# Reading a minibinder interface on a stress-response barrel protein

The surface this minibinder covers is mostly helical, with a few strand residues alongside, and mixes nonpolar side chains with charged ones. It belongs to a stress-response A/B barrel domain-containing protein from Desulfovibrionaceae. All structures and effects on binding here are computed predictions, not measurements.

Target sequence: MLKHIVWWTLKDEAEGATGAENGRKMLEMLRGLEGRIPSLRSIDVSMEFLGSTTEPCQIILLSTHDDAEGLKAYAEHPEHMKCVEFIKKIVASRKAIDFIV

Starting binder, 85 residues: GLSEEEVRRLDFDSEDYVWYLDSAARSGVPEAKRLLRRLSRLARRGELPPENRRRFERARREIAEAARSGRYEPFNPRRLRRYLA

Folding the sequences together gives this model.
Amino acid sequence: MLKHIVWWTLKDEAEGATGAENGRKMLEMLRGLEGRIPSLRSIDVSMEFLGSTTEPCQIILLSTHDDAEGLKAYAEHPEHMKCVEFIKKIVASRKAIDFIV
Amino acid sequence: GLSEEEVRRLDFDSEDYVWYLDSAARSGVPEAKRLLRRLSRLARRGELPPENRRRFERARREIAEAARSGRYEPFNPRRLRRYLA
Repeated sequence: MLKHIVWWTLKDEAEGATGAENGRKMLEMLRGLEGRIPSLRSIDVSMEFLGSTTEPCQIILLSTHDDAEGLKAYAEHPEHMKCVEFIKKIVASRKAIDFIV
Repeated sequence: GLSEEEVRRLDFDSEDYVWYLDSAARSGVPEAKRLLRRLSRLARRGELPPENRRRFERARREIAEAARSGRYEPFNPRRLRRYLA
């Protein structure tokens, strides 16, 4: 099983909205992927962080896939592409960890 | 999808977005094939912002050379990390 973790910071303003407003749209779009992409086994997205968090982060995603082929199919899925089209306009930074369990 | 105006204003942070679209198109994703055709048309007509036209045309040349030389690597997470949510 492959676990895919991504966390982002957002531009202060983009697309006529604040980072907070854009983050909520992004959260809804990413959560909406659940059940729409066969290779997406599970997805958790949050904008709520405990004070113990050490990394600059405004939104985090954890997804699971069977393997690297499953991650590729997820990345190239039309529903994921719609998310990418918005995310690339509003994101300031991105970090990711992909690991096998 | 994107409207024609949205495609004209689509910002390429890097050439890697074109590589992402190409990988999806080669995997048979119709939306990616369509977007690449639209970008090609706009580039030929001089209707892309100059920086985006330059990045698009350069990426298309590099992809074609990689494919011709057998060095094309379909989907590379390191290259495409900005476009993997």

Mutations always refer to the binder. Each variant is compared with the template, the best design so far.

## 1. F12W/Y83W

Q: What happens when loop residue F12 and helix 5 residue Y83 both become tryptophan?

A: The predicted effect is negative. In the template, F12 grazes target K88, while Y83 rests against target V84 and K88. The larger rings may crowd this patch, but the variant has no reliable pose to show whether either does.

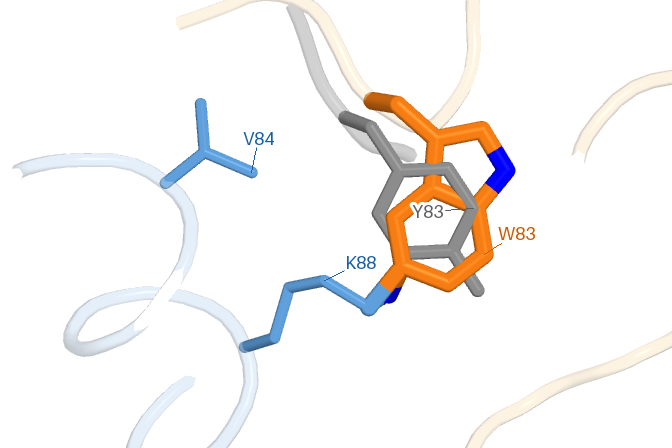
Y83W near target V84 and K88, with the old side chain gray, the new one orange and target residues blue, as in all close-ups. Here and below, any dashes link polar atoms that lie close in one sampled model; the text follows the consensus of the predictions, so the two can differ.

## 2. F12L/L84V

Q: How does the binder fare with smaller nonpolar residues at loop positions 12 and 84?

A: It is a better predicted binder and becomes the template. Binder V84 keeps leucine's contacts with target H4, L71 and A75 and its backbone hydrogen bond to target R94, but not the contact with target Y74. L12 makes no lasting contact. Elsewhere, binder A24 reaches target M81 and binder Y83 leaves target K88. Valine may fit more comfortably, though neither mutation is isolated.

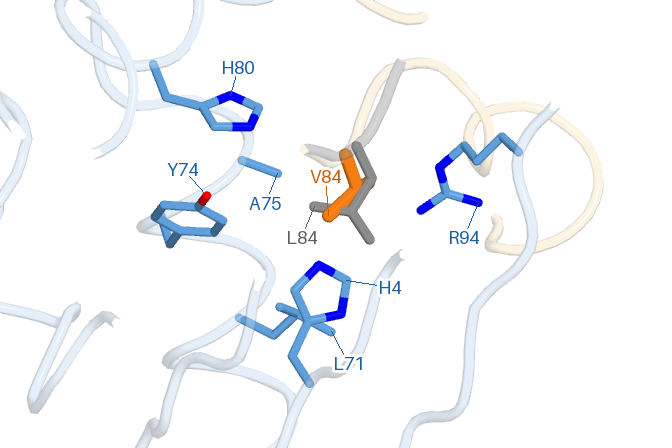
L84V among target H4, L71, Y74, A75, H80 and R94.

## 3. R82K/Y83M

Q: What does R82K/Y83M, in helix 5, do?

A: It is expected to reduce affinity sharply. R82 only brushes target R94, whereas Y83 lies against target V84. Lysine preserves the charge, so trading a flat ring for flexible methionine is the likelier cost, but no dependable pose confirms this.

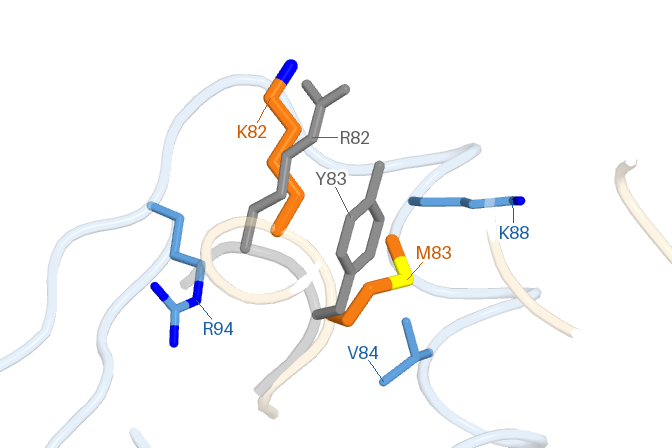
Y83M and R82K near target V84, K88 and R94.

## 4. V29S/N76R

Q: What follows from serine at loop position 29 and arginine at position 76 in helix 5?

A: The predicted effect is strongly negative, and the binder's placement becomes uncertain. V29 sits against target P78, a nonpolar ring that small, polar serine would probably cover poorly. N76 has no regular target contact, although its replacement could also contribute.

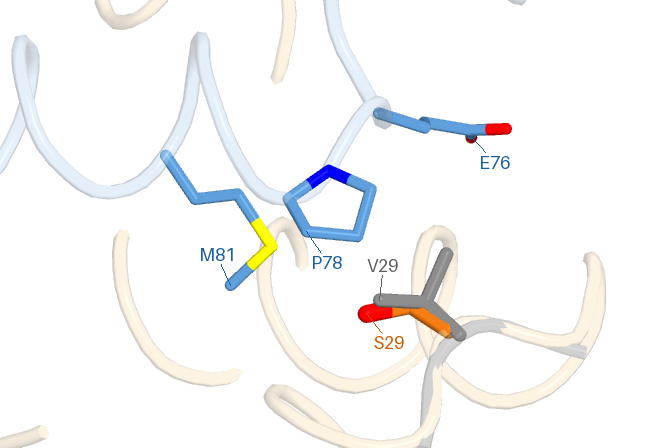
V29S near target E76, P78 and M81.

## 5. Y17D/S23V

Q: How does Y17D/S23V, in helix 2, compare with the template?

A: It is a much poorer predicted binder, with no trustworthy pose. Y17 hydrogen-bonds to target E85 and leans on target K88, while S23 hydrogen-bonds to target E76. Both hydroxyls disappear, and aspartate may also repel E85.

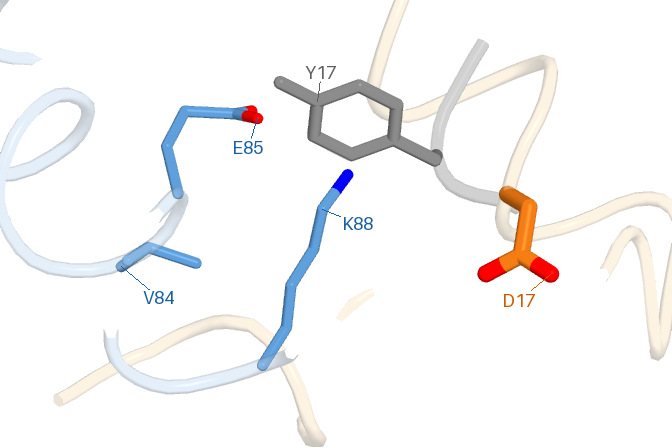
Y17D near target V84, E85 and K88.

## 6. Y17I/R81I

Q: What if Y17 and helix 5 residue R81 both become isoleucine?

A: Predicted affinity falls steeply, and the pose is again unresolved. Isoleucine cannot reproduce Y17's hydrogen bond to target E85. R81 bonds to target R94 through its backbone, which isoleucine could in principle do too, making position 17 the more obvious suspect.

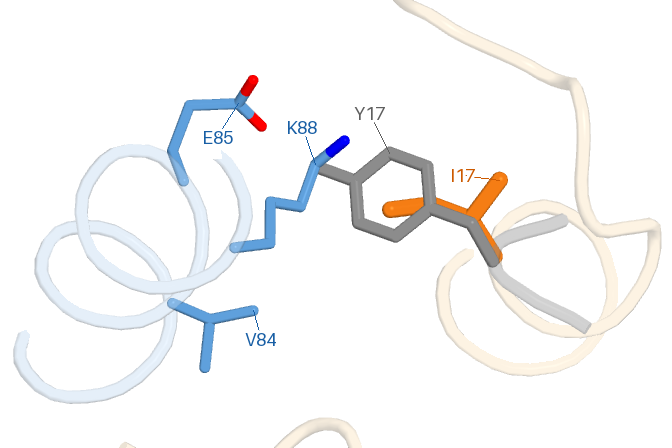
Y17I, laid onto the template's pose, near target V84, E85 and K88.

## 7. Y17F/A32E

Q: What is the effect of phenylalanine at 17 with glutamate at 32, in helix 3?

A: It is strongly negative in the prediction, leaving no reliable pose. Phenylalanine keeps the ring but lacks the hydroxyl that bonds to target E85, while glutamate adds charge where A32 grazes target M81. The Y17 variants together suggest that the hydroxyl matters, though each carries a second mutation.

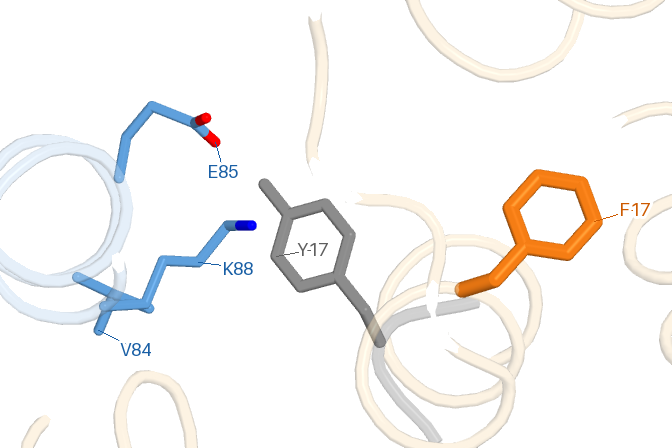
Y17F, laid onto the template's pose, near target V84, E85 and K88.

## 8. L80I/R81Q

Q: What comes of L80I/R81Q in helix 5?

A: The pair is expected to enhance affinity and is carried forward. Q81 retains the backbone bond to target R94, and position 80 stays off the interface. Binder Y83 regains target K88, while binder A24 loses target M81 and binder V84 loses target H4. Removing a positive charge near R94 may ease repulsion, but the contacts do not settle the cause.

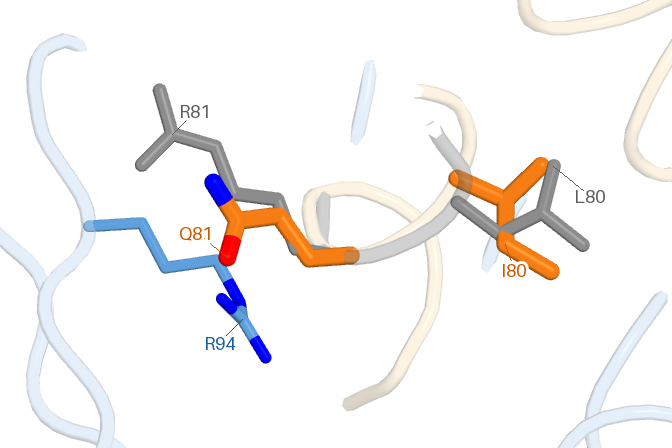
R81Q and L80I near target R94.

## 9. L21I/R82Y

Q: How do isoleucine at 21, in helix 2, and tyrosine at 82 perform together?

A: The variant is a poorer predicted binder. Before and after, position 21 merely skims target M81 and position 82 skims target R94. Binder A24 even regains target M81, so the contacts do not explain the decline.

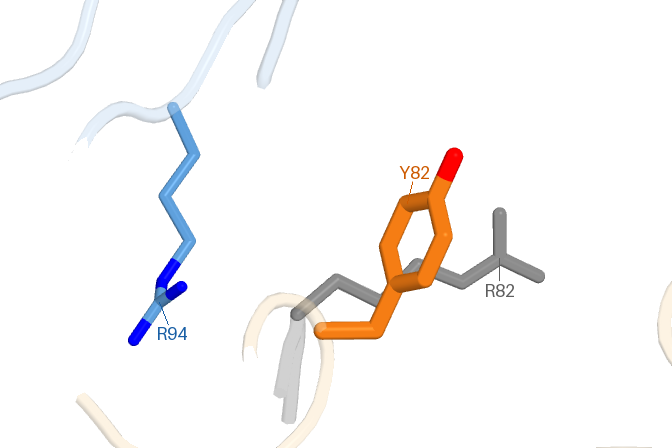
R82Y near target R94.

## 10. D11Y/A59G

Q: What happens with tyrosine at loop position 11 and glycine at 59, in helix 4?

A: The predicted effect is positive, and this becomes the template. Y11 keeps the backbone bond to target K88 and exchanges D11's salt bridge with that lysine for packing against target K88 and K89. Binder D13 also loses its salt bridge to K88. A ring lying along the lysines' hydrocarbon stems may be worth more than exposed charge pairs, although A59G, off the interface, could contribute.

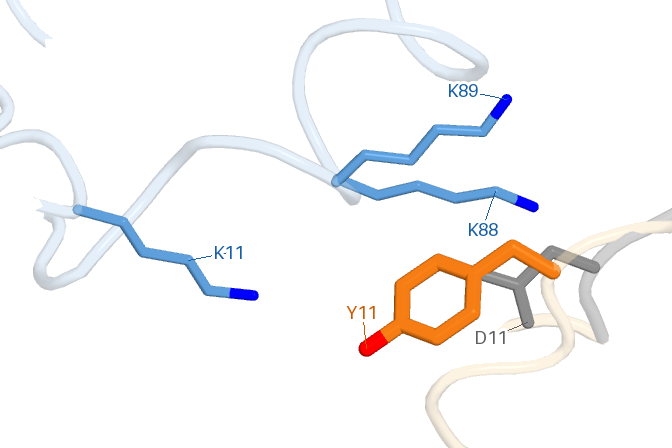
D11Y near target K11, K88 and K89.

## 11. L12F/P74A/P77R

Q: What results from restoring F12 while replacing P74 and P77 in helix 5?

A: This variant is a better predicted binder and takes over as template. None of the three positions holds a steady target contact before or after. Binder Y20 gains packing on target A75 and binder V84 recovers target H4, while binder F75 leaves target K72 and A75. Removing the prolines may let helix 5 settle differently, an indirect effect that remains an inference.

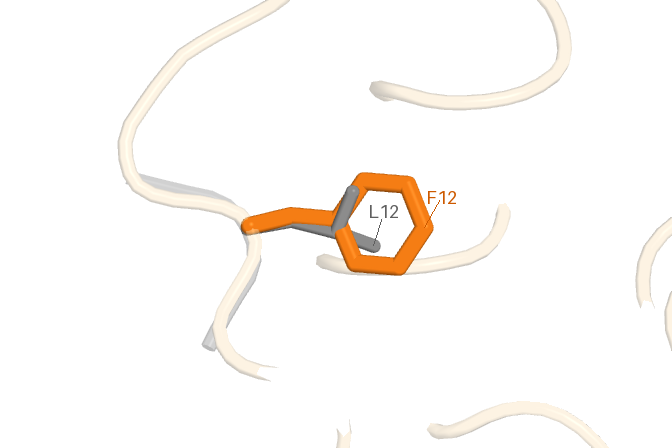
L12F, with no target residue close enough to be drawn.

## 12. Y20F/Y83F

Q: What happens when Y20, in helix 2, and Y83 both become phenylalanine?

A: The change is expected to reduce affinity greatly. F83 preserves the packing on target V84 and K88. F20 still touches target M81 and V84, but loses the packing on target A75 and the hydrogen bonds to A75's backbone and target H80. Those bonds are the likeliest cost, though binder D13 also slips off target K88.

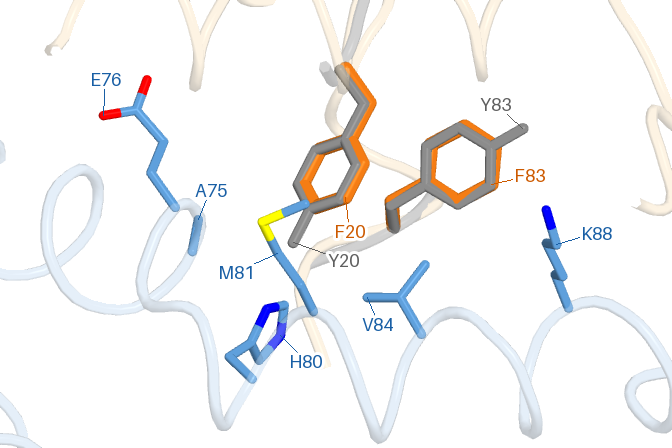
Y20F and Y83F near target A75, E76, H80, M81, V84 and K88.

## 13. A24K/V29Q

Q: How do lysine at 24, in helix 2, and glutamine at 29 affect the design?

A: They make a far poorer predicted binder. Both hydrogen-bond to the backbone of target E76, and K24 adds packing on target M81. However, Q29 gives up valine's packing on target E76 and P78. Binder Y20 also loses packing on target A75, binder S27 its bond to target K72, and binder E31 its contact with P78. The longer side chains seem to disturb a close fit.

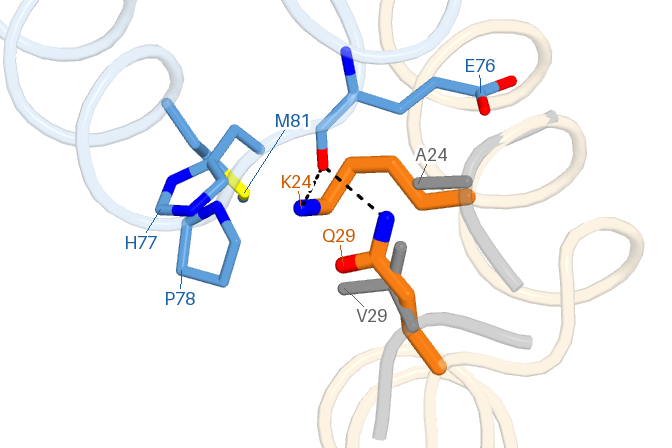
A24K and V29Q near target E76, H77, P78 and M81.

## 14. A24F/V84L

Q: What is predicted for phenylalanine at 24 with leucine back at 84?

A: The effect is strongly negative, and no convincing pose emerges. In the template, A24 sits against target E76, and binder V84 against target H4, L71 and A75. The starting design accommodates leucine at 84, so crowding by F24 is the more plausible cause.

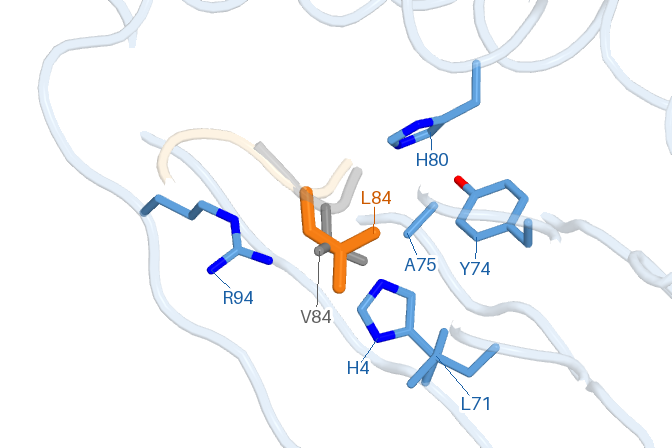
V84L among target H4, L71, Y74, A75, H80 and R94.

## 15. A24D/R82N

Q: Where does A24D/R82N stand against the template?

A: It is expected to reduce affinity severely, and its pose is uncertain. Aspartate would place a negative charge beside target E76, while R82 has only a glancing contact with target R94 to lose. Larger residues at 24, whether positive, aromatic or negative, all accompany steep declines, suggesting limited room, though none is tested alone.

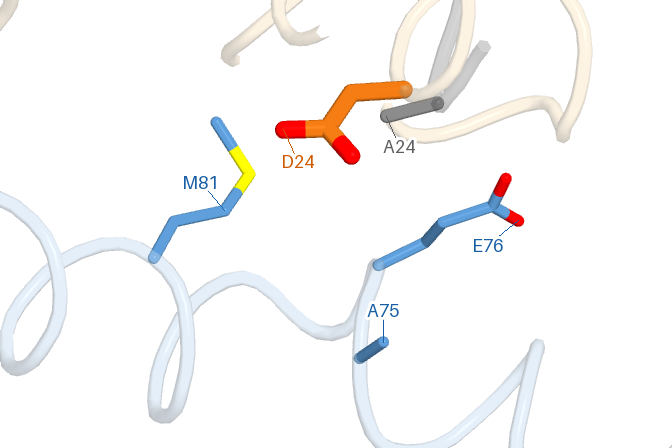
A24D, laid onto the template's pose, near target A75, E76 and M81.

## 16. L10K/A85I

Q: What do lysine at loop position 10 and isoleucine at the C-terminus bring?

A: The predicted effect is negative. Where L10 grazes target E85, K10 packs against it and forms a salt bridge. I85 keeps alanine's packing on target W8 and H80 and adds target L30, C83, V84 and I87. Its backbone still bonds to target Y74 and H80, but the bond to target H4 passes to binder V84. The terminus may be displaced by the extra bulk, though the contacts give no clear explanation.

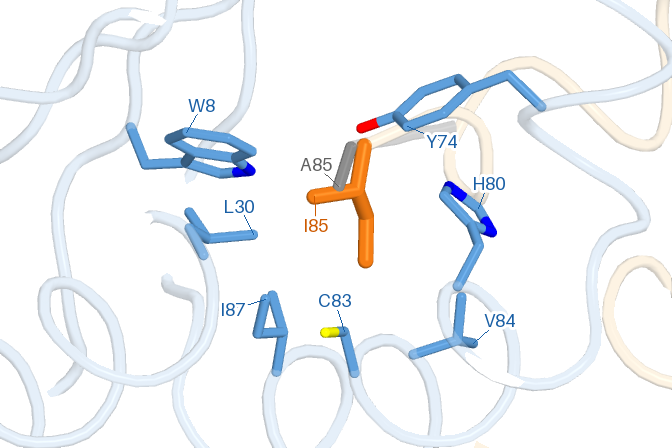
A85I among target W8, L30, Y74, H80, C83, V84 and I87.

## What this target wants

The best design is variant 11, a far better predicted binder than the start, with a confidently modelled interface. It carries D11Y/A59G/P74A/P77R/L80I/R81Q/L84V.

Final sequence: GLSEEEVRRLYFDSEDYVWYLDSAARSGVPEAKRLLRRLSRLARRGELPPENRRRFERGRREIAEAARSGRYEAFNRRRIQRYVA

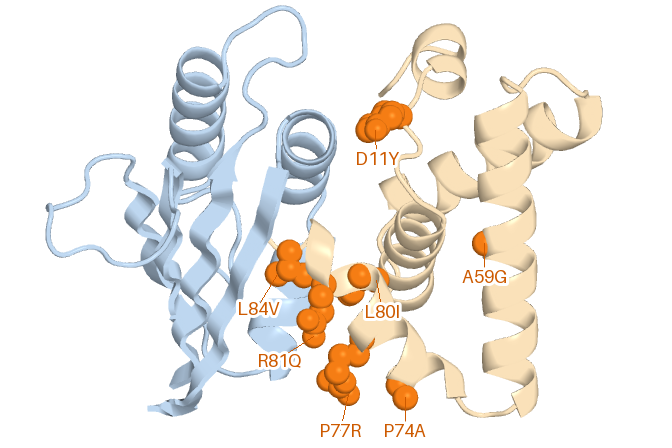
The final complex, with the target pale blue, the binder pale orange and side chains that differ from the start as orange spheres.

The predictions favor tyrosines on helix 2: Y17 to hydrogen-bond with target E85, and Y20 with target H80 and the backbone of A75. Around target K72, E76 and P78, they favor compact binder residues: hydrogen-bonding S23 and S27, small A24 and nonpolar V29. Binder Y11 and Y83 supply rings that lie against target K88.

At the C-terminus, the favored arrangement has binder V84 against target H4, L71 and A75, and binder A85 against target W8 and H80. Backbone hydrogen bonds from binder positions 81, 84 and 85 secure this end.

The predictions argue against removing the hydroxyl at 17 or 20, enlarging 24 or 85, making 29 polar, or putting tryptophan or methionine at 83. Because every variant combines mutations, these preferences remain inferences, and added contacts alone do not ensure better predicted binding.